Biochemist: The target is a DUF1311 domain-containing protein from Duganella: MLAGLCAMQLGLAVAAESPALTDADRSAVKLGIRRDFLTAVSGACGRKFPEHASTYDSAVQAWRKTNEVRLKQADVLMVSRTSSDDARVMGPLLEEEKRTLQDWQTNKLGISQQKAPSMADCDKLYASLATLP

The starting nanobody, numbered sequentially along its chain, is: QVQLQESGGGLVQPGGSLRLSCAASGSISSIYFVGWYRQPPGKQREWVATILSSGVTKYADSVKGRFAISRDNAKNTVYLQMNDLKPEDTAVYYCNAFSSSGNSWGQGTQVTVSS

Folding the sequences together gives this model.
């Protein structure tokens, strides 16, 4: 008790901020960003290659079902925490996940980032969701 | 390749408004995420807002309720409407697009909120 009072008298800031995200919370938020990416690419691939659109959508839906619990956690964090949209937290997590997704496409799947995706690229991506890190 | 050009920055008094524009080369329908970041003087670049290809929008808490991101696919342009501006909103604002070609960044536009 006395030590805590001394710390406050020394100007240690006791900020009324939301608690810092745990590693598990950050992982869940990045998973939600991943869902957003997979949904966007499914739409883009499906518009370009309509006869395969249902295959891409089905793959996304199966992936979402597999990750359902953690995705619900991510959604709760995004709604209930003021800091989940905090520039210092969300921005870095978004950039981390973009790097992970680019690396996965390029180094794991061999998909070029210098050209628009071919049908083969789209098909490979949605057949390979289990290989996401 | 996606190239981005921001415009609409300037000097404005506290409580004022600005609308930033981000013109994209090539179709924005192939862009997965479009967003705005800002770099305040002497600080690291920080995320501001993102619009998904679905139209879903997300905002940093510091700007929620004051800023609105939108897109106009016909004009290949994304907008950031900034209302009730505060001195802490002073920064270089950067447009960012994440597409099949990876991250693309504009050159930035200066926003200064000062009396």
């Amino acid at each position: 008790m006395l030590a805590g009072l001394c710390a406050m008298q020394l100007g240690l800031a006791v900020a009324a901020e939301s608690p810092a995200l745990t590693d598990a919370d950050r992982s869940a938020v990045k998973l939600g960003i991943r869902r957003d990416f997979l949904t966007a690419v499914s739409g883009a691939c499906g518009r370009k290659f309509p006869e395969h659109a249902s295959t891409y959508d089905s793959a996304v839906q199966a992936w979402r079902k597999t990750n359902e619990v953690r995705l619900k956690q991510a959604d709760v964090l995004m709604v209930s925490r003021t800091s989940s949209d905090d520039a210092r937290v969300m921005g870095p997590l978004l950039e981390e996940e973009k790097r992970t997704l680019q690396d996965w496409q390029t180094n794991k799947l061999g998909i070029s980032q210098q050209k628009a995706p071919s049908m083969a690229d789209c098909d490979k991506l949605y057949a390979s969701l289990a290989t996401l890190p | 390749q996606v190239q981005l050009q921001e415009s609409g920055g300037g000097l404005v008094q506290p409580g004022g408004s600005l609308r930033l524009s981000c013109a994209a080369s090539g179709s924005i329908s192939s862009i997965y995420f479009v967003g705005w970041y800002r770099q305040p003087p002497g600080k690291q670049r920080e995320w501001v807002a993102t619009i998904l290809s679905s139209g879903v929008t997300k905002y940093a808490d510091s700007v929620k309720g004051r800023f609105a991101i939108s897109r106009d696919n016909a004009k290949n342009t994304v907008y950031l409407q900034m209302n009730d501006l505060k001195p802490e909103d002073t920064a270089v604002y950067y447009c960012n697009a994440f597409s099949s070609s990876g991250n693309s960044w504009g050159q930035g536009t200066q926003v200064t909120v000062s009396s």

Structural biologist: All the structures and binding effects here are computed predictions, not experimental findings.

Biochemist: The binder's S54, in CDR2, has no stable contact with the target. If I introduce S54→R, does predicted binding go down?

Structural biologist: No, it holds about steady. The arginine only grazes target T39, and binder S29 loses its backbone hydrogen bond to target R47. We keep the starting design.

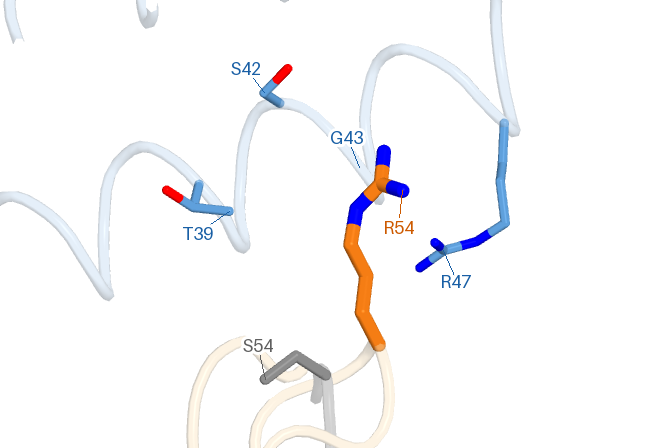
S54→R near target T39, S42 and R47, with the old side chain gray, the new one orange and target residues blue. These views use one predicted model apiece and draw its polar contacts as dashes; the description keeps to bonds found in a majority of the models.

Biochemist: Binder Y32, in CDR1, rests against the target's helical residues F37, A40 and V41. Is the Y32→D variant predicted to bind worse?

Structural biologist: Yes, far worse, with no reliable pose. A short, charged side chain probably cannot cover that hydrophobic patch, and burying it would cost its surrounding water.

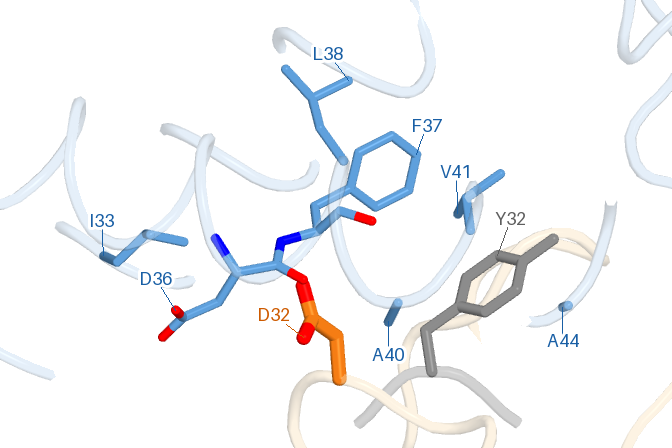
Y32→D with target F37, A40 and V41.

Biochemist: Next door, binder F33 touches target I33, D36, F37, L94 and K98. How does F33→N affect computed affinity?

Structural biologist: It falls sharply, and the binder cannot be placed with confidence. The phenyl ring bridges two helical stretches of the target, which a small polar amide presumably cannot do.

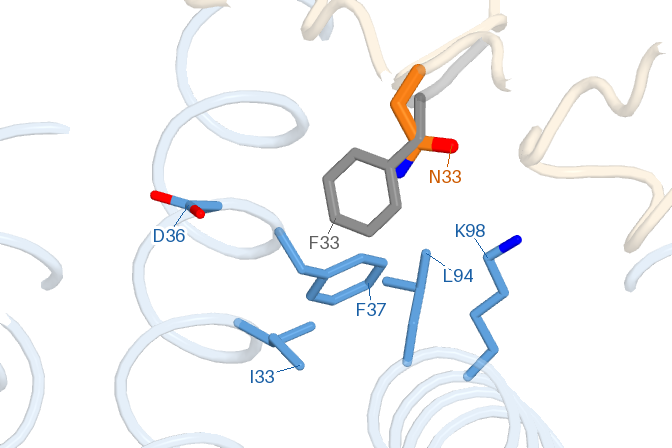
F33→N laid onto the earlier design's pose, with target I33, D36, F37, L94 and K98.

Biochemist: Back to binder Y32, over target F37, A40 and V41. Is Y32→L favorable or unfavorable in the model?

Structural biologist: Strongly unfavorable, with no trustworthy pose. Leucine is hydrophobic, so that property alone seems insufficient. The patch may need the broad, flat face of a ring.

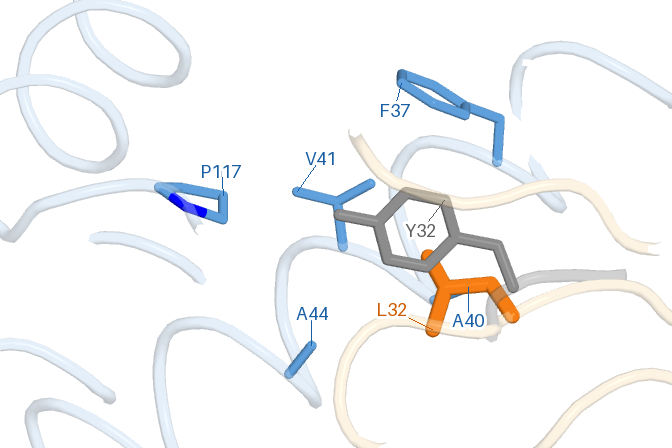
Y32→L laid onto the earlier design's pose, with target F37, A40 and V41.

Biochemist: In what direction, if any, would F33→P move predicted binding? It replaces the binder's ring between target F37 and L94.

Structural biologist: Steeply downward, and the pose becomes uncertain. Proline lacks phenylalanine's reach, and its constrained backbone may also distort CDR1.

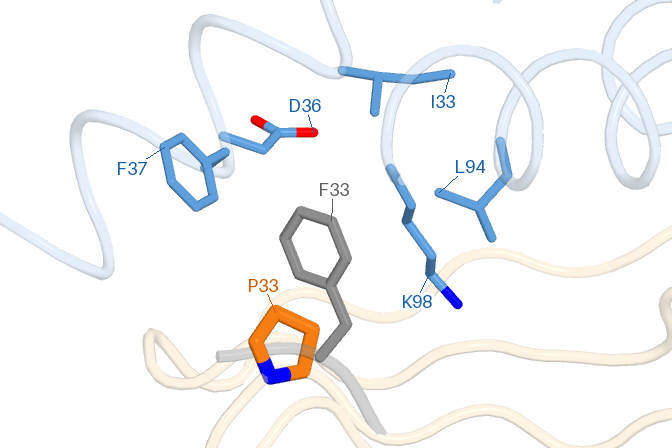
F33→P laid onto the earlier design's pose, with target I33, F37 and L94.

Biochemist: In CDR3, binder F98 lies against target F37, K98 and Q102. If I introduce F98→Q, is binding expected to go down?

Structural biologist: Yes, it drops heavily, and no convincing complex emerges. A flexible amide is probably a poor substitute for a ring that covers target F37 and the hydrocarbon portions of its neighbors. We still have the starting design.

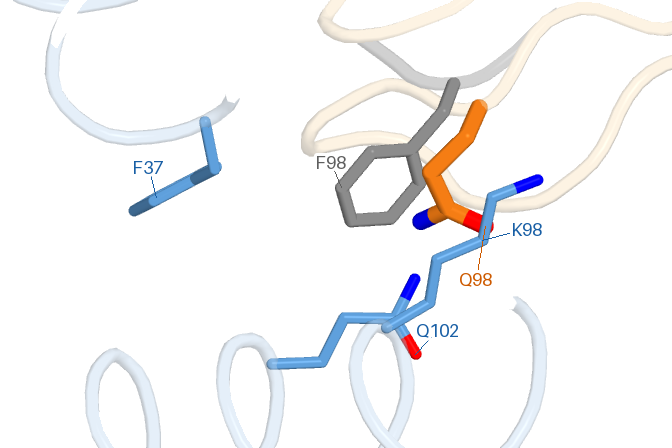
F98→Q with target F37, K98 and Q102.

Biochemist: Binder V56, in CDR2, makes no lasting target contact. Does the V56→T variant bind worse in the model?

Structural biologist: No, better, and it becomes the best design so far. Threonine makes no lasting contact either, and binder Y37 loses its packing against target E95, so the contacts don't explain the gain. A hydroxyl in place of a methyl may simply suit this spot.

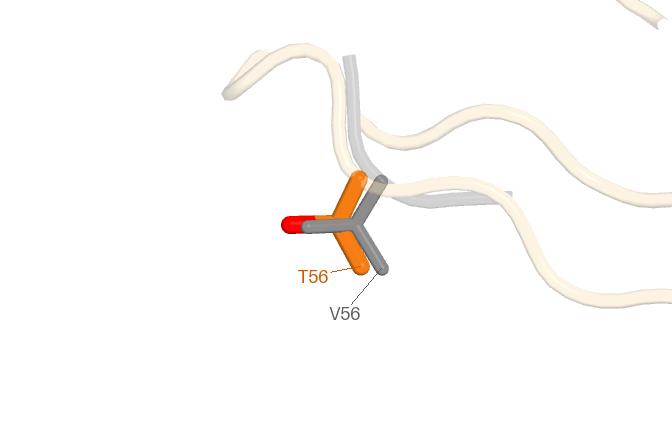
V56→T, with no target residue close enough to be drawn.

Biochemist: In that design, binder F33 touches target I33, D36, F37 and L94. What does F33→Y do to predicted affinity?

Structural biologist: It decreases greatly, leaving no dependable pose. Tyrosine adds only a hydroxyl, which suggests a snug site with no room or hydrogen-bonding partner for it. We keep phenylalanine.

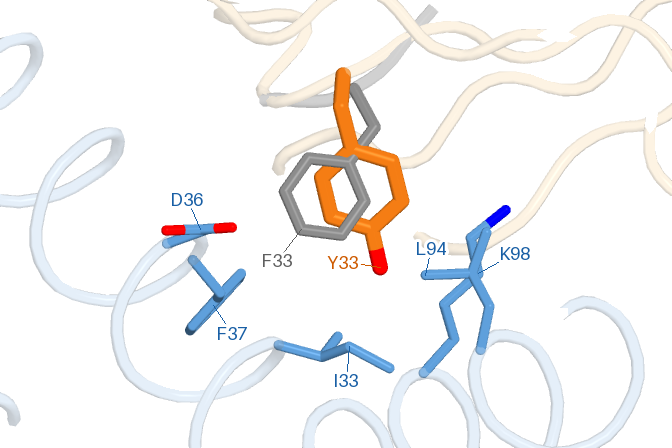
F33→Y with target I33, D36, F37, L94 and K98.

Biochemist: Binder S101, in CDR3, just brushes Q113 in a target loop. Is S101→R predicted to be favorable or unfavorable?

Structural biologist: Favorable, so it joins T56 in the best design so far. The arginine lies against target K115. Both are positive, so any direct benefit likely comes from packing their long side chains. Elsewhere, binder K58 comes close to the similarly charged target R35.

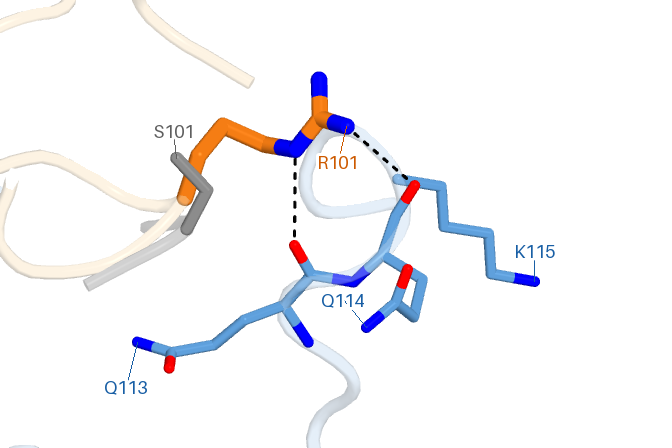
S101→R with target Q113, Q114 and K115.

Biochemist: Which way, if any, would F33→R move computed binding? Here the binder gives up the ring touching target I33, D36, F37 and L94.

Structural biologist: Downward, and the binder adopts a different pose. The arginine contacts target M78 and hydrogen-bonds to the backbone of R81. The original, largely nonpolar site apparently cannot accommodate it, so this step is not kept.

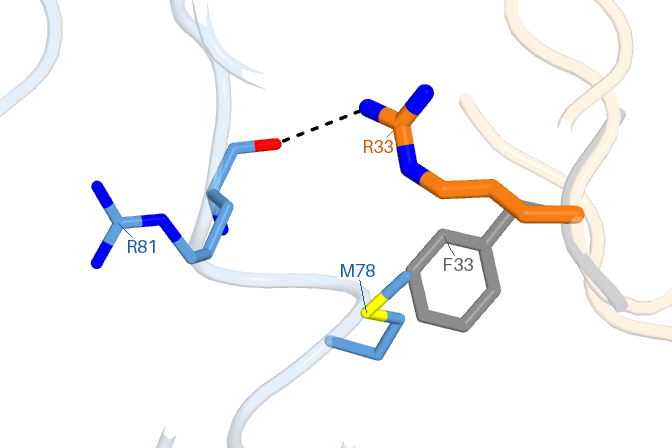
F33→R with the old binder laid onto the new pose, beside target M78 and R81.

Biochemist: Binder Y32 still covers target F37, A40 and V41. If I introduce Y32→W, does modelled binding drop?

Structural biologist: No, it stays about level. Tryptophan covers the same patch and also reaches target Q105. Given the results with aspartate and leucine, an aromatic face seems to be what matters. The larger ring brings no clear advantage, so tyrosine stays.

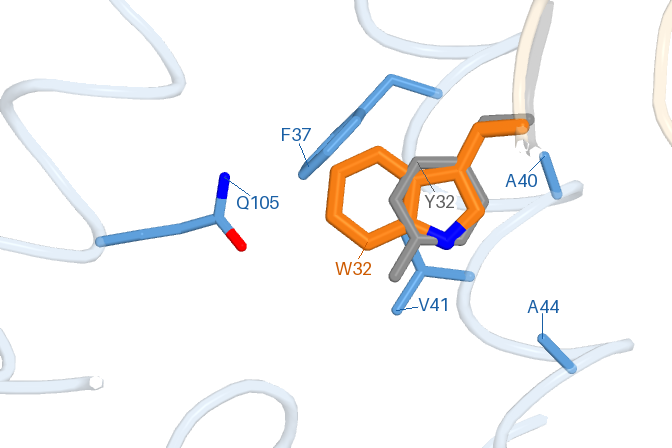
Y32→W with target F37, A40, V41 and Q105.

Biochemist: Binder V34, in CDR1, has no persistent target contact. Is the V34→L variant expected to bind worse?

Structural biologist: No, better, and the best design so far now carries L34, T56 and R101. Leucine also stays clear of the target, and the backbone hydrogen bond from binder S29 to target R47 disappears. The contacts offer no explanation, though leucine might support the loop bearing Y32 and F33 from within.

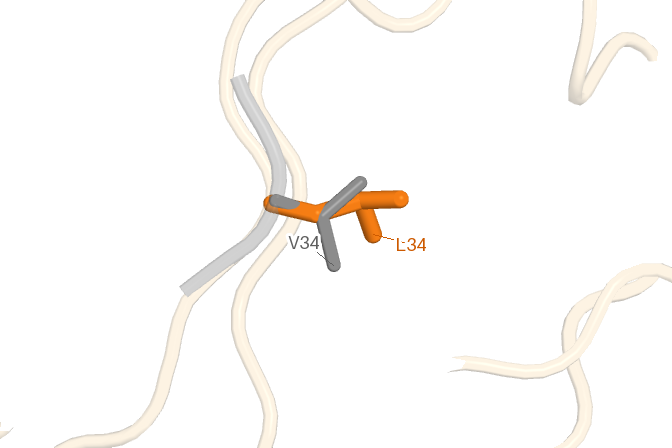
V34→L, with no target residue near enough to be shown.

Biochemist: Binder L52, in CDR2, leans on target D36. What is the effect of L52→I on predicted affinity?

Structural biologist: Nothing discernible. Isoleucine keeps that contact, so either shape seems acceptable. Binder D61 gains hydrogen bonds to the backbone of target T82 and S83 but also approaches the negative D86, and these may offset each other. Leucine stays.

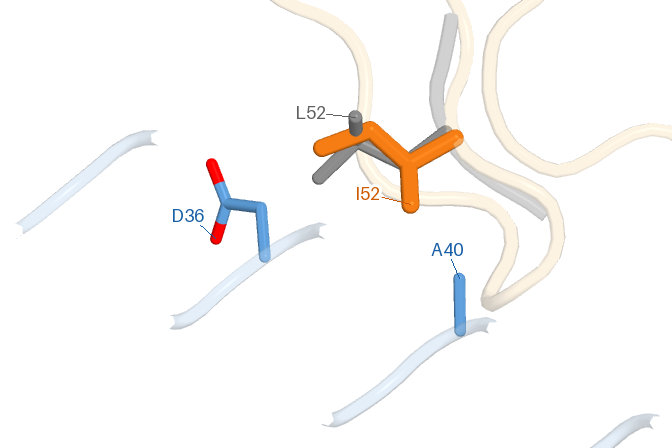
L52→I with target D36 and A40.

Biochemist: Return to binder F98, against target F37, K98 and Q102. Is F98→D computed to be favorable or unfavorable?

Structural biologist: Very unfavorable, with no credible pose. Aspartate could in principle pair with target K98, but as with glutamine, losing the large nonpolar ring appears to dominate.

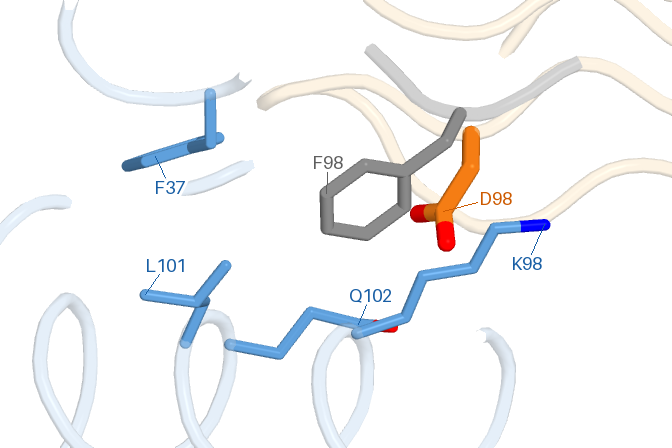
F98→D laid onto the earlier design's pose, with target F37, K98, L101 and Q102.

Biochemist: Binder S100, in CDR3, sits against P117 in the target loop. In what direction would S100→R move predicted binding?

Structural biologist: Far downward. The arginine hydrogen-bonds to the backbone of target S112 and K115 and touches A116 and P117, but binder F98 loses contact with target Q102. Fitting in the bulk may disturb CDR3 more than the new contacts repay.

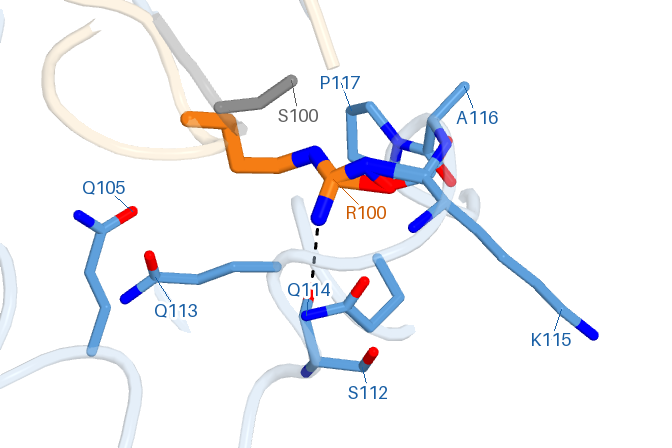
S100→R with target S112, K115, A116 and P117.

Biochemist: And if I introduce S100→F, replacing that same binder serine beside target P117, does predicted binding go down?

Structural biologist: Yes, it drops. The ring meets target V41, I111, P117 and L125, and its backbone hydrogen-bonds to Q113, but the pose shifts. Binder Y37, T50 and S53 gain contacts, while K58 loses its salt bridge to target D36 and D61 leaves target T82. Both large replacements seem to unsettle a fit that serine allows, so it stays.

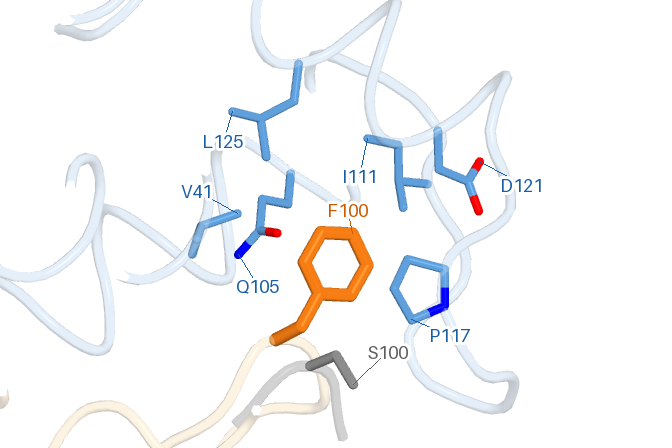
S100→F with target V41, I111, P117 and L125.

Biochemist: Which design comes out best overall?

Structural biologist: The one with V34→L + V56→T + S101→R. It is predicted to bind far better than the start, with a confidently modelled interface: QVQLQESGGGLVQPGGSLRLSCAASGSISSIYFLGWYRQPPGKQREWVATILSSGTTKYADSVKGRFAISRDNAKNTVYLQMNDLKPEDTAVYYCNAFSSRGNSWGQGTQVTVSS

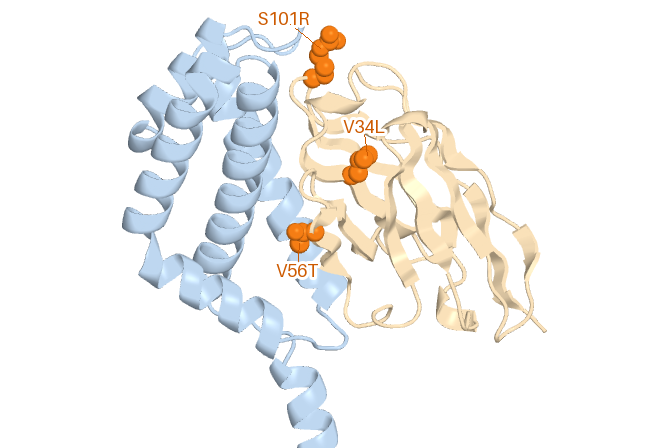
The whole final complex, with the target pale blue, the binder pale orange and the side chains that differ from the start as orange spheres.

Biochemist: So what does this target want from a binder?

Structural biologist: The predictions favor aromatic rings gathered around target F37. That means tyrosine or tryptophan at binder position 32, covering A40 and V41 too; phenylalanine at 33, reaching I33 and L94; and phenylalanine at 98, against target K98 and Q102.

Around them, binder Y37, N96 and N103 supply hydrogen bonds to target E95 or K98, and binder K58 pairs with target D36, although no step tests those positions. The model accepts leucine or isoleucine at binder position 52 and prefers a small serine at 100 and arginine at 101, beside the target loop. It also favors L34 and T56, away from the target.

The predictions argue against small or charged replacements for the rings, even an added hydroxyl at 33, and against bulk at 100, however many new contacts it offers.